# Side-chain edits in a minibinder against the flavin reductase RutF

The target is RutF, an NADH-FMN oxidoreductase of the flavin reductase (DIM6/NTAB) family, from Actinomycetes.

Target sequence: MTGALDARGFKAAARTFPSGVTVVASRHRERTLAKTVSAFTTLSLDPPLISAAVGKDSPLIGLARDSGLLGVSVLRDDQRGVAEYYATSAALRAGPAPCPLLSATGAAPVLADCLSWFDCRLVAAVPGGDHTILVGRAVAVQVHGGLPLVHHDSGYRTVTAEPRPTWESRAS

Starting binder sequence: MSVKFPSNRDAIEYIEVHSGIIDENAKVILDLARKLASGEAPDPEASKAQLRRLIRHQPQTVESLAEGAAELLRRLESGESR

The predicted pose of the binder on its target:
């Protein structure tokens, strides 16, 4: 395609944007699926909406459509192992999950141990190129505290406990 | 932190979610406790850390359940419908 933006340039720019790291999950009958997602946004306060983008071929999309359940668990800085576990396809995961994914009747699957979670009902699945944007209405949330796991420049990072004082930056 | 809902149905859903999470957390806590006490935990330090966090998480979930139930009660006592 003539005039198309170079994919390497797009990726290089995209890698400069830091994000949190989540595990997005759904359950239908006896099947639970979960996937590590960094493309997560707190989309709206009223109504309370989140969005999470997953690859368009992810079986999580169909499962979420079938059940209407969408769970999002935000990872702590010490949960890189959880992020790596759910970034791997289910068929290739080695060993037991490092943190239990709760599977309560009437609730979306969320991690027992995480920074926070959103229990959501799926309201839309919107095409976004090679991804699908899952939009969920939060019906319950919980905040456990701690520092977030960060994804930046294709790697997992941490943050410091205290922000740097703004007077040191001398910005204007 | 108090909660408010536009319907009894939303309040019941909130209560159901937290009731389910309480049950599941209790199972995880029991499993961790058994493995640690018997020496069967594959990574005892990680298991202890996780148990320590769940000790904090479970009371929060119970508090959320109680807040949801309190809001449902408030709606019923105020004559709000559905």
């Amino acid at each position: 395609m003539t005039g198309a933006l170079d994919a390497r340039g797009f990726k290089a720019a995209a890698r400069t944007f830091p994000s949190g790291v989540t595990v997005v999950a759904s359950r239908h009958r006896e099947r639970t699926l979960a996937k590590t997602v960094s493309a997560f946004t707190t989309l709206s306060l009223d109504p309370p909406l989140i969005s999470a983008a997953v690859g368009k071929d992810s079986p999580l999309i169909g499962l979420a459509r079938d059940s209407g359940l969408l769970g999002v668990s935000v990872l702590r800085d010490d949960q890189r192992g959880v992020a790596e576990y759910y970034a791997t396809s289910a068929a290739l995961r080695a060993g037991p999950a490092p943190c239990p994914l709760l599977s309560a009747t009437g609730a979306a699957p969320v991690l027992a141990d995480c920074l926070s979670w959103f229990d959501c009902r799926l309201v839309a699945a919107v095409p976004g190129g090679d991804h699908t944007i899952l939009v969920g209405r939060a019906v319950a949330v919980q905040v456990h505290g701690g520092l977030p796991l960060v994804h930046h420049d294709s790697g997992y990072r941490t943050v410091t406990a205290e922000p740097r004082p703004t007077w040191e930056s001398r910005a204007s | 932190m108090s909660v408010k809902f536009p319907s009894n149905r939303d309040a019941i859903e909130y209560i159901e979610v937290h009731s389910g999470i309480i049950d599941e957390n209790a199972k995880v806590i029991l499993d961790l406790a058994r493995k640690l006490a018997s020496g069967e935990a594959p990574d005892p330090e990680a298991s202890k850390a996780q148990l320590r966090r769940l000790i904090r998480h479970q009371p929060q979930t119970v508090e959320s359940l109680a807040e949801g139930a309190a809001e449902l009660l408030r709606r019923l006592e105020s004559g709000e419908s559905r």

All structures and effects on binding described here are computed predictions, not measurements.

## His57Gln

The His57Gln variant is predicted to bind the target worse than the starting design. From the binder's second helix, His57 lies against target Asp113 and His144 and forms hydrogen bonds with His144 and the backbone of Ala112. Glutamine keeps the interactions with His144 but loses those with Ala112 and Asp113. The flat imidazole ring probably spans these target loops better than a flexible amide can. The starting design is retained.

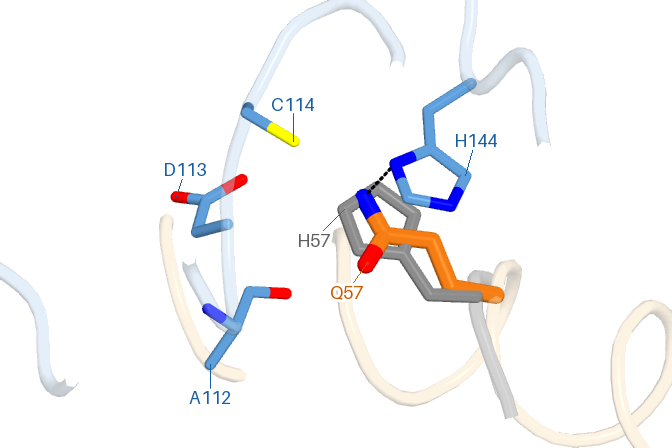
His57Gln, with the old side chain in gray, the new one in orange, and target Ala112, Asp113, Cys114 and His144 in blue. The close-ups each come from a single predicted structure, whose polar contacts are dashed; the text goes by what most predictions agree on, which may be fewer bonds.

## Glu45Ala + Thr61Asn

If the starting design is edited by Glu45Ala + Thr61Asn, it is expected to bind more strongly. Both positions lie in the second helix, and neither glutamate nor alanine at 45 makes a lasting contact with the target. Thr61 forms a hydrogen bond with target Gln142, whereas Asn61 only grazes Gln142 and Trp117. However, Gln142 gains hydrogen bonds with binder His18 and the backbone of binder Gln60. This exchange of partners may explain the improvement, although neither edit can be credited separately. Both are carried forward.

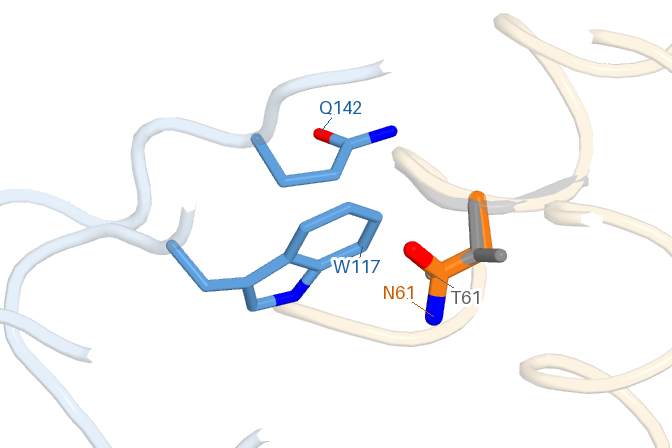
The Thr61Asn edit beside target Trp117 and Gln142.

## Asn25Leu

For the Asn25Leu variant, the predicted strength of binding grows relative to the best design so far. Asn25, in the binder's first helix, scarcely reaches target Leu102 and Ala112. Leucine settles against Ala112, while binder Leu54 gives up its own contact with that residue. These target side chains offer an amide no hydrogen-bonding partner, so a hydrocarbon of similar size plausibly suits them better. The edit is kept, and the best design so far now carries Asn25Leu + Glu45Ala + Thr61Asn.

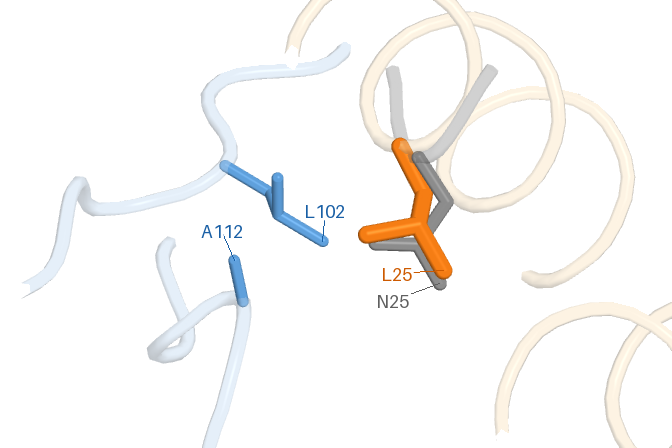
The Asn25Leu edit with target Leu102 and Ala112.

## His18Phe

The His18Phe variant is predicted to bind about as well as the best design so far. In the first helix, His18 forms a hydrogen bond with target Gln142. Phenylalanine cannot make that bond and instead rests against target Trp117, Ala140 and Gln142. Hydrogen bonds also appear from binder His57, Gln60 and Asn61 to target Asp113, His144 and Gln142, respectively. The gains may merely offset the lost bond, a reminder that additional contacts need not improve a design. The edit is not adopted.

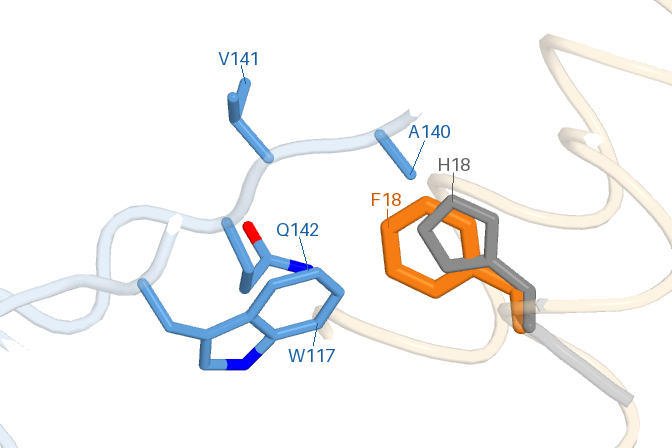
The His18Phe edit among target Trp117, Ala140, Val141 and Gln142.

## Arg53Glu + His57Asn

If the best design so far is edited by Arg53Glu + His57Asn, it is expected to bind far less strongly. Arg53, in the second helix, forms salt bridges with target Asp78 and Asp113, despite lying against the positively charged Arg76. Glutamate removes those bridges and brings a negative charge close to Asp113. A turn along the helix, Asn57 keeps the histidine's contact with target His144 but not with Asp113.

Elsewhere, binder Glu24 and Leu54 part from target Ala104 and Asp113, respectively, and binder Gln60 loses its hydrogen bond to the backbone of target Val143. Charge reversal beside acidic residues is a likely cause, but its share cannot be separated from that of the lost histidine. Both edits are discarded.

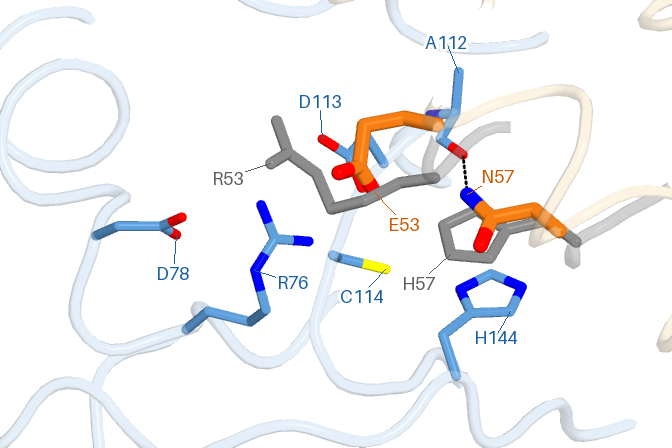
Arg53Glu + His57Asn with target residues including Arg76, Asp78, Asp113 and His144.

## Tyr14Gln

For the Tyr14Gln variant, the computed strength of binding shrinks. Tyr14, in the first helix, lies against Ala140 on a target strand, whereas glutamine only brushes the neighbouring Val139. Binder Leu25 also loses its contact with target Ala112. A new salt bridge between binder Asp10 and target Arg137 does not make up the difference, nor does new packing of binder His18 and Leu54 against target Trp117 and Ala112. The broad aromatic ring seems to cover the strand in a way glutamine cannot, and Tyr14 stays.

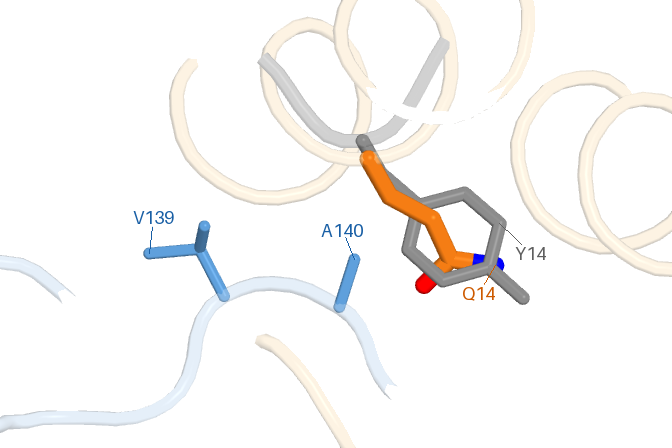
The Tyr14Gln edit next to target Val139 and Ala140.

## Leu25Phe

The Leu25Phe variant is predicted to bind much worse than the best design so far. Phenylalanine keeps the leucine's contact with target Ala112 and also reaches Leu102. In the second helix, binder Leu54 regains target Ala112, while binder His57 loses target Asp113. These modest changes do not readily explain so large a decline. One possibility is that the rigid ring is too bulky for the site and disturbs how the helices sit on the target. Leucine is retained.

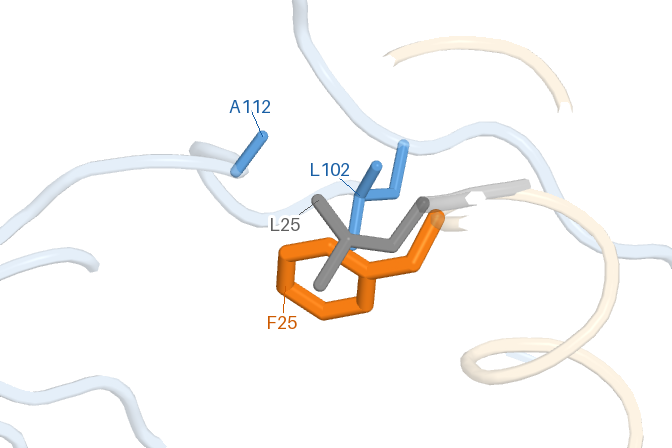
The Leu25Phe edit beside target Leu102 and Ala112.

## Asn61Ser

If the binder is edited by Asn61Ser, it is expected to bind about as strongly as before. Asn61 makes only glancing contact with target Trp117 and Gln142, and serine likewise just skims Gln142. Binder His18 trades its hydrogen bond with Gln142 for one to the backbone of target Val141 and leans against Trp117 and Gln142, while binder Val17 loses target Ala107. Either small polar residue appears acceptable at this lightly engaged position of the second helix. The best design so far keeps Asn61.

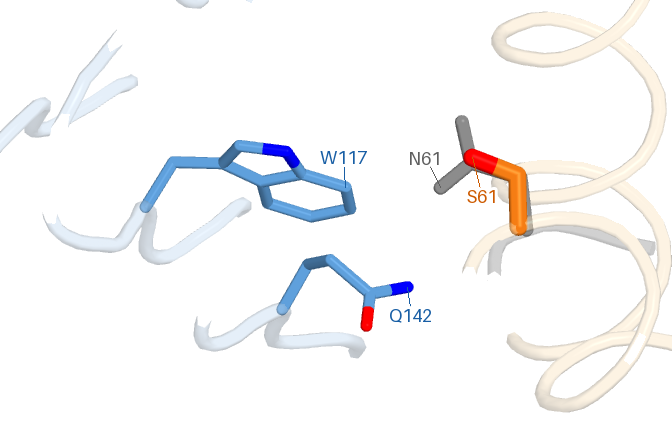
The Asn61Ser edit with target Trp117 and Gln142.

## Glu13Met

For the Glu13Met variant, the modelled strength of binding persists at about the same level. Glu13, in the first helix, forms a salt bridge with target Arg121 and lies against Val139. Methionine preserves the Val139 contact without the charge, and binder Asp10 forms a salt bridge with target Arg137. Either the new bridge compensates or the original contributes little, as is common for ion pairs exposed to water. The edit is not carried forward.

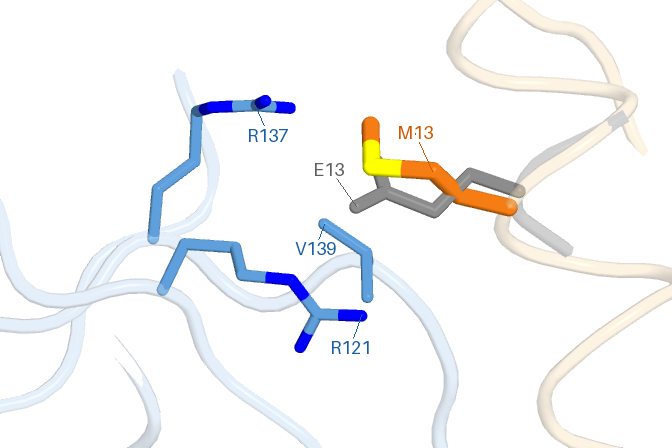
The Glu13Met edit with target Arg121, Arg137 and Val139.

## Val28Phe

The Val28Phe variant is predicted to bind far worse than the best design so far. Val28, in the first helix, rests on Pro100 in a target loop. With phenylalanine, the binder cannot be placed reliably on the target, so no new contacts can be described. A reasonable inference is that the space beside the proline accommodates a compact side chain but not a large ring. Val28 remains.

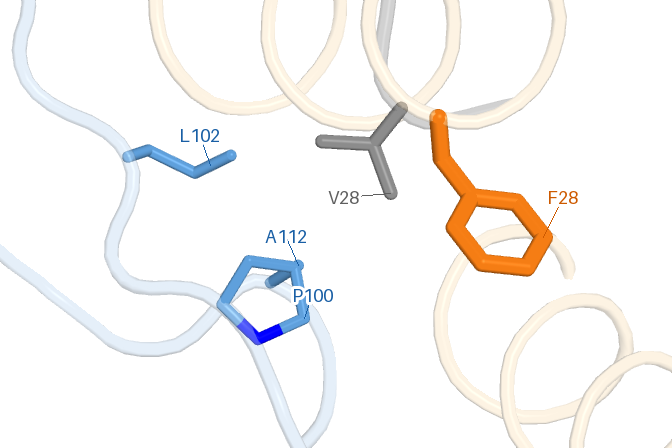
The Val28Phe variant laid onto the earlier design's pose, with target Pro100, Leu102 and Ala112.

## Val17His

If the binder is edited by Val17His, it is expected to bind much less strongly. From the first helix, Val17 fits against target Ala107, Asp119 and Ala140, and histidine fails to keep the last of these. Its neighbours also suffer: binder Glu13 and Ile21 lose their packing against target Val139 and Trp117, and binder His18 loses its hydrogen bond with target Gln142. Binder Leu25 gains contact with target Leu102 and binder Asn61 bonds to Gln142, but this is insufficient. The larger, more polar side chain probably unsettles this stretch of helix, and the edit is dropped.

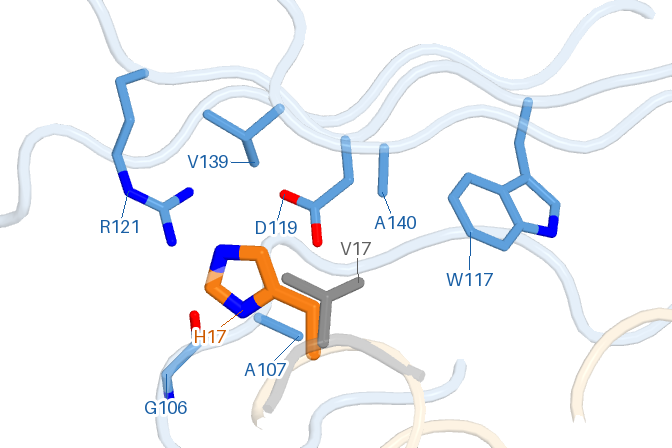
The Val17His edit among target residues including Ala107, Trp117, Asp119 and Ala140.

## Tyr14Ile

For the Tyr14Ile variant, the predicted strength of binding shrinks sharply. Like glutamine at this position, isoleucine loses the tyrosine's contact with target Ala140 and only grazes Val139. Binder Glu13 also comes away from Val139, and the hydrogen bond between binder His18 and target Gln142 disappears. Since both a polar and an aliphatic replacement fall short, the reach and flat shape of tyrosine seem to matter more than hydrophobicity alone. Tyr14 is again retained.

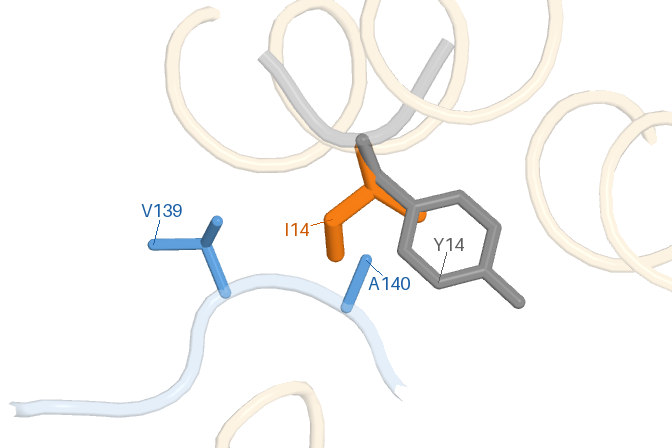
The Tyr14Ile edit beside target Val139 and Ala140.

## Leu54Ile

The Leu54Ile variant and the best design so far are predicted to bind about equally. Either side chain lies against target Asp113 from the second helix. With isoleucine, binder Leu25 also reaches target Leu102, and binder Gln50 forms a hydrogen bond to the backbone of target Pro98, without evident benefit. The site appears tolerant of a change in branching when size and hydrophobicity are conserved. Leu54 stays in place.

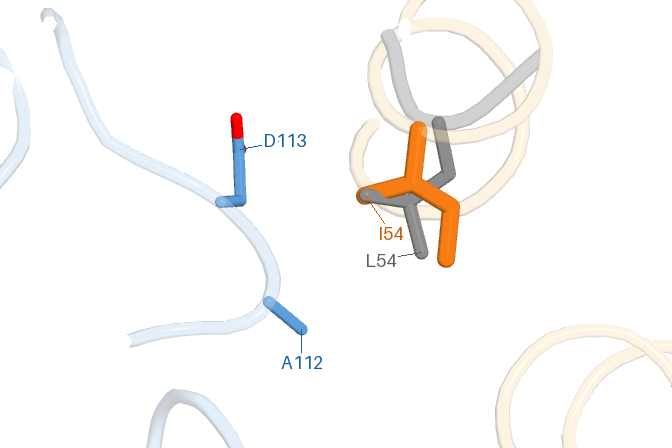
The Leu54Ile edit with target Ala112 and Asp113.

## Leu25Glu

If the binder is edited by Leu25Glu, it is expected to bind less strongly. Where leucine sits against target Ala112, glutamate makes only marginal contact with Ala112 and Leu102, much as the original asparagine does. Binder Val17 and Leu54 lose their packing against target Ala107 and Asp113, and binder His18 no longer bonds to target Gln142. Removing water from a carboxylate is costly, and this nonpolar patch presumably offers little in return. The edit is set aside.

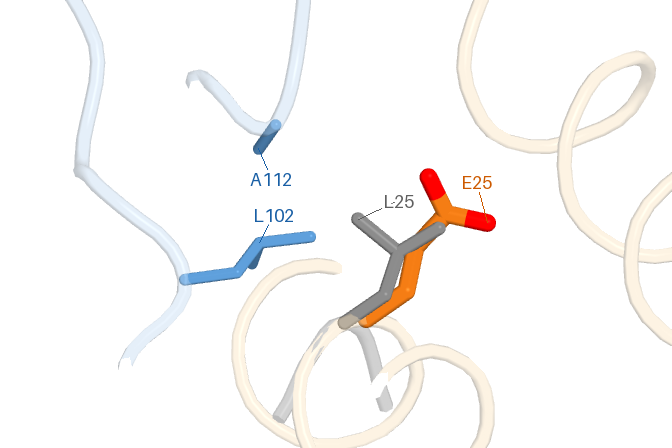
The Leu25Glu edit next to target Leu102 and Ala112.

## Val17Pro + Gln60Arg

For the Val17Pro + Gln60Arg variant, the computed strength of binding falls steeply. In the best design so far, Val17 meets target Ala107, Asp119 and Ala140. Gln60, in the second helix, forms a hydrogen bond through its own backbone to target Gln142 and also bonds to the backbone of Val143. The variant has no dependable modelled position on the target, so its contacts are unknown. Proline lacks a backbone amide hydrogen and may distort the first helix, while arginine may not reproduce the glutamine's bonding geometry. Either or both could be responsible, and neither edit is kept.

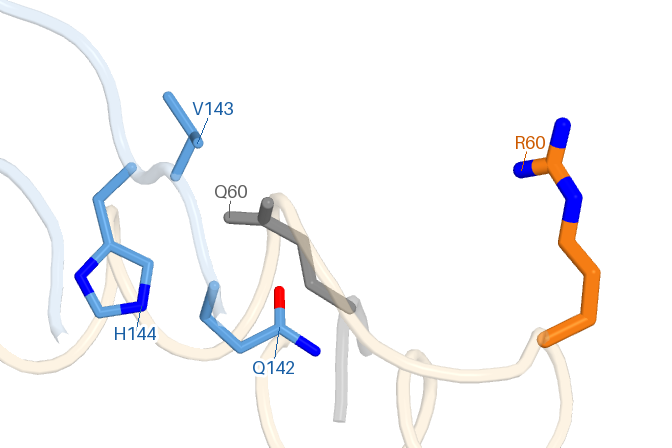
The Gln60Arg edit, with the variant laid onto the earlier design's pose, beside target Gln142, Val143 and His144.

## Asn25Leu + Glu45Ala + Thr61Asn

The best design overall carries Asn25Leu + Glu45Ala + Thr61Asn. It is predicted to bind far better than the starting design, and its interface is modelled with confidence.

Final binder sequence: MSVKFPSNRDAIEYIEVHSGIIDELAKVILDLARKLASGEAPDPAASKAQLRRLIRHQPQNVESLAEGAAELLRRLESGESR

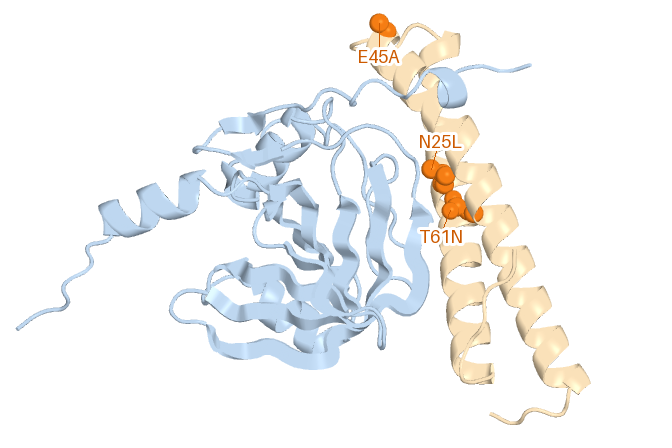
The whole final complex, with the target in pale blue, the binder in pale orange, and the side chains changed by Asn25Leu + Glu45Ala + Thr61Asn as orange spheres.

Along the binder's first helix, the predictions favor closely fitted, largely nonpolar side chains: tyrosine at 14 over target Ala140, compact valines at 17 and 28 against target Ala140 and Pro100, and leucine at 25 against target Ala112. Position 25 shows that both size and polarity matter, since leucine outperforms asparagine, glutamate and phenylalanine. Binder Ile21 and Glu24 also line this face, but their importance is untested.

Along the second helix, the predictions favor keeping histidine at 57 against target Asp113 and His144. They also favor arginine at 53 near target Asp78 and Asp113, and glutamine at 60 near target Gln142 and Val143, although that evidence comes only from paired edits. Alanine at 45 and asparagine at 61 are likewise favored as a pair. Predicted binding changes little with methionine at 13, phenylalanine at 18, isoleucine at 54 or serine at 61. The changes to avoid in the binder are rings at 17, 25 or 28, a polar or acidic residue at 25, loss of the ring at 14 or 57 and, less certainly, a negative charge at 53 or a proline at 17.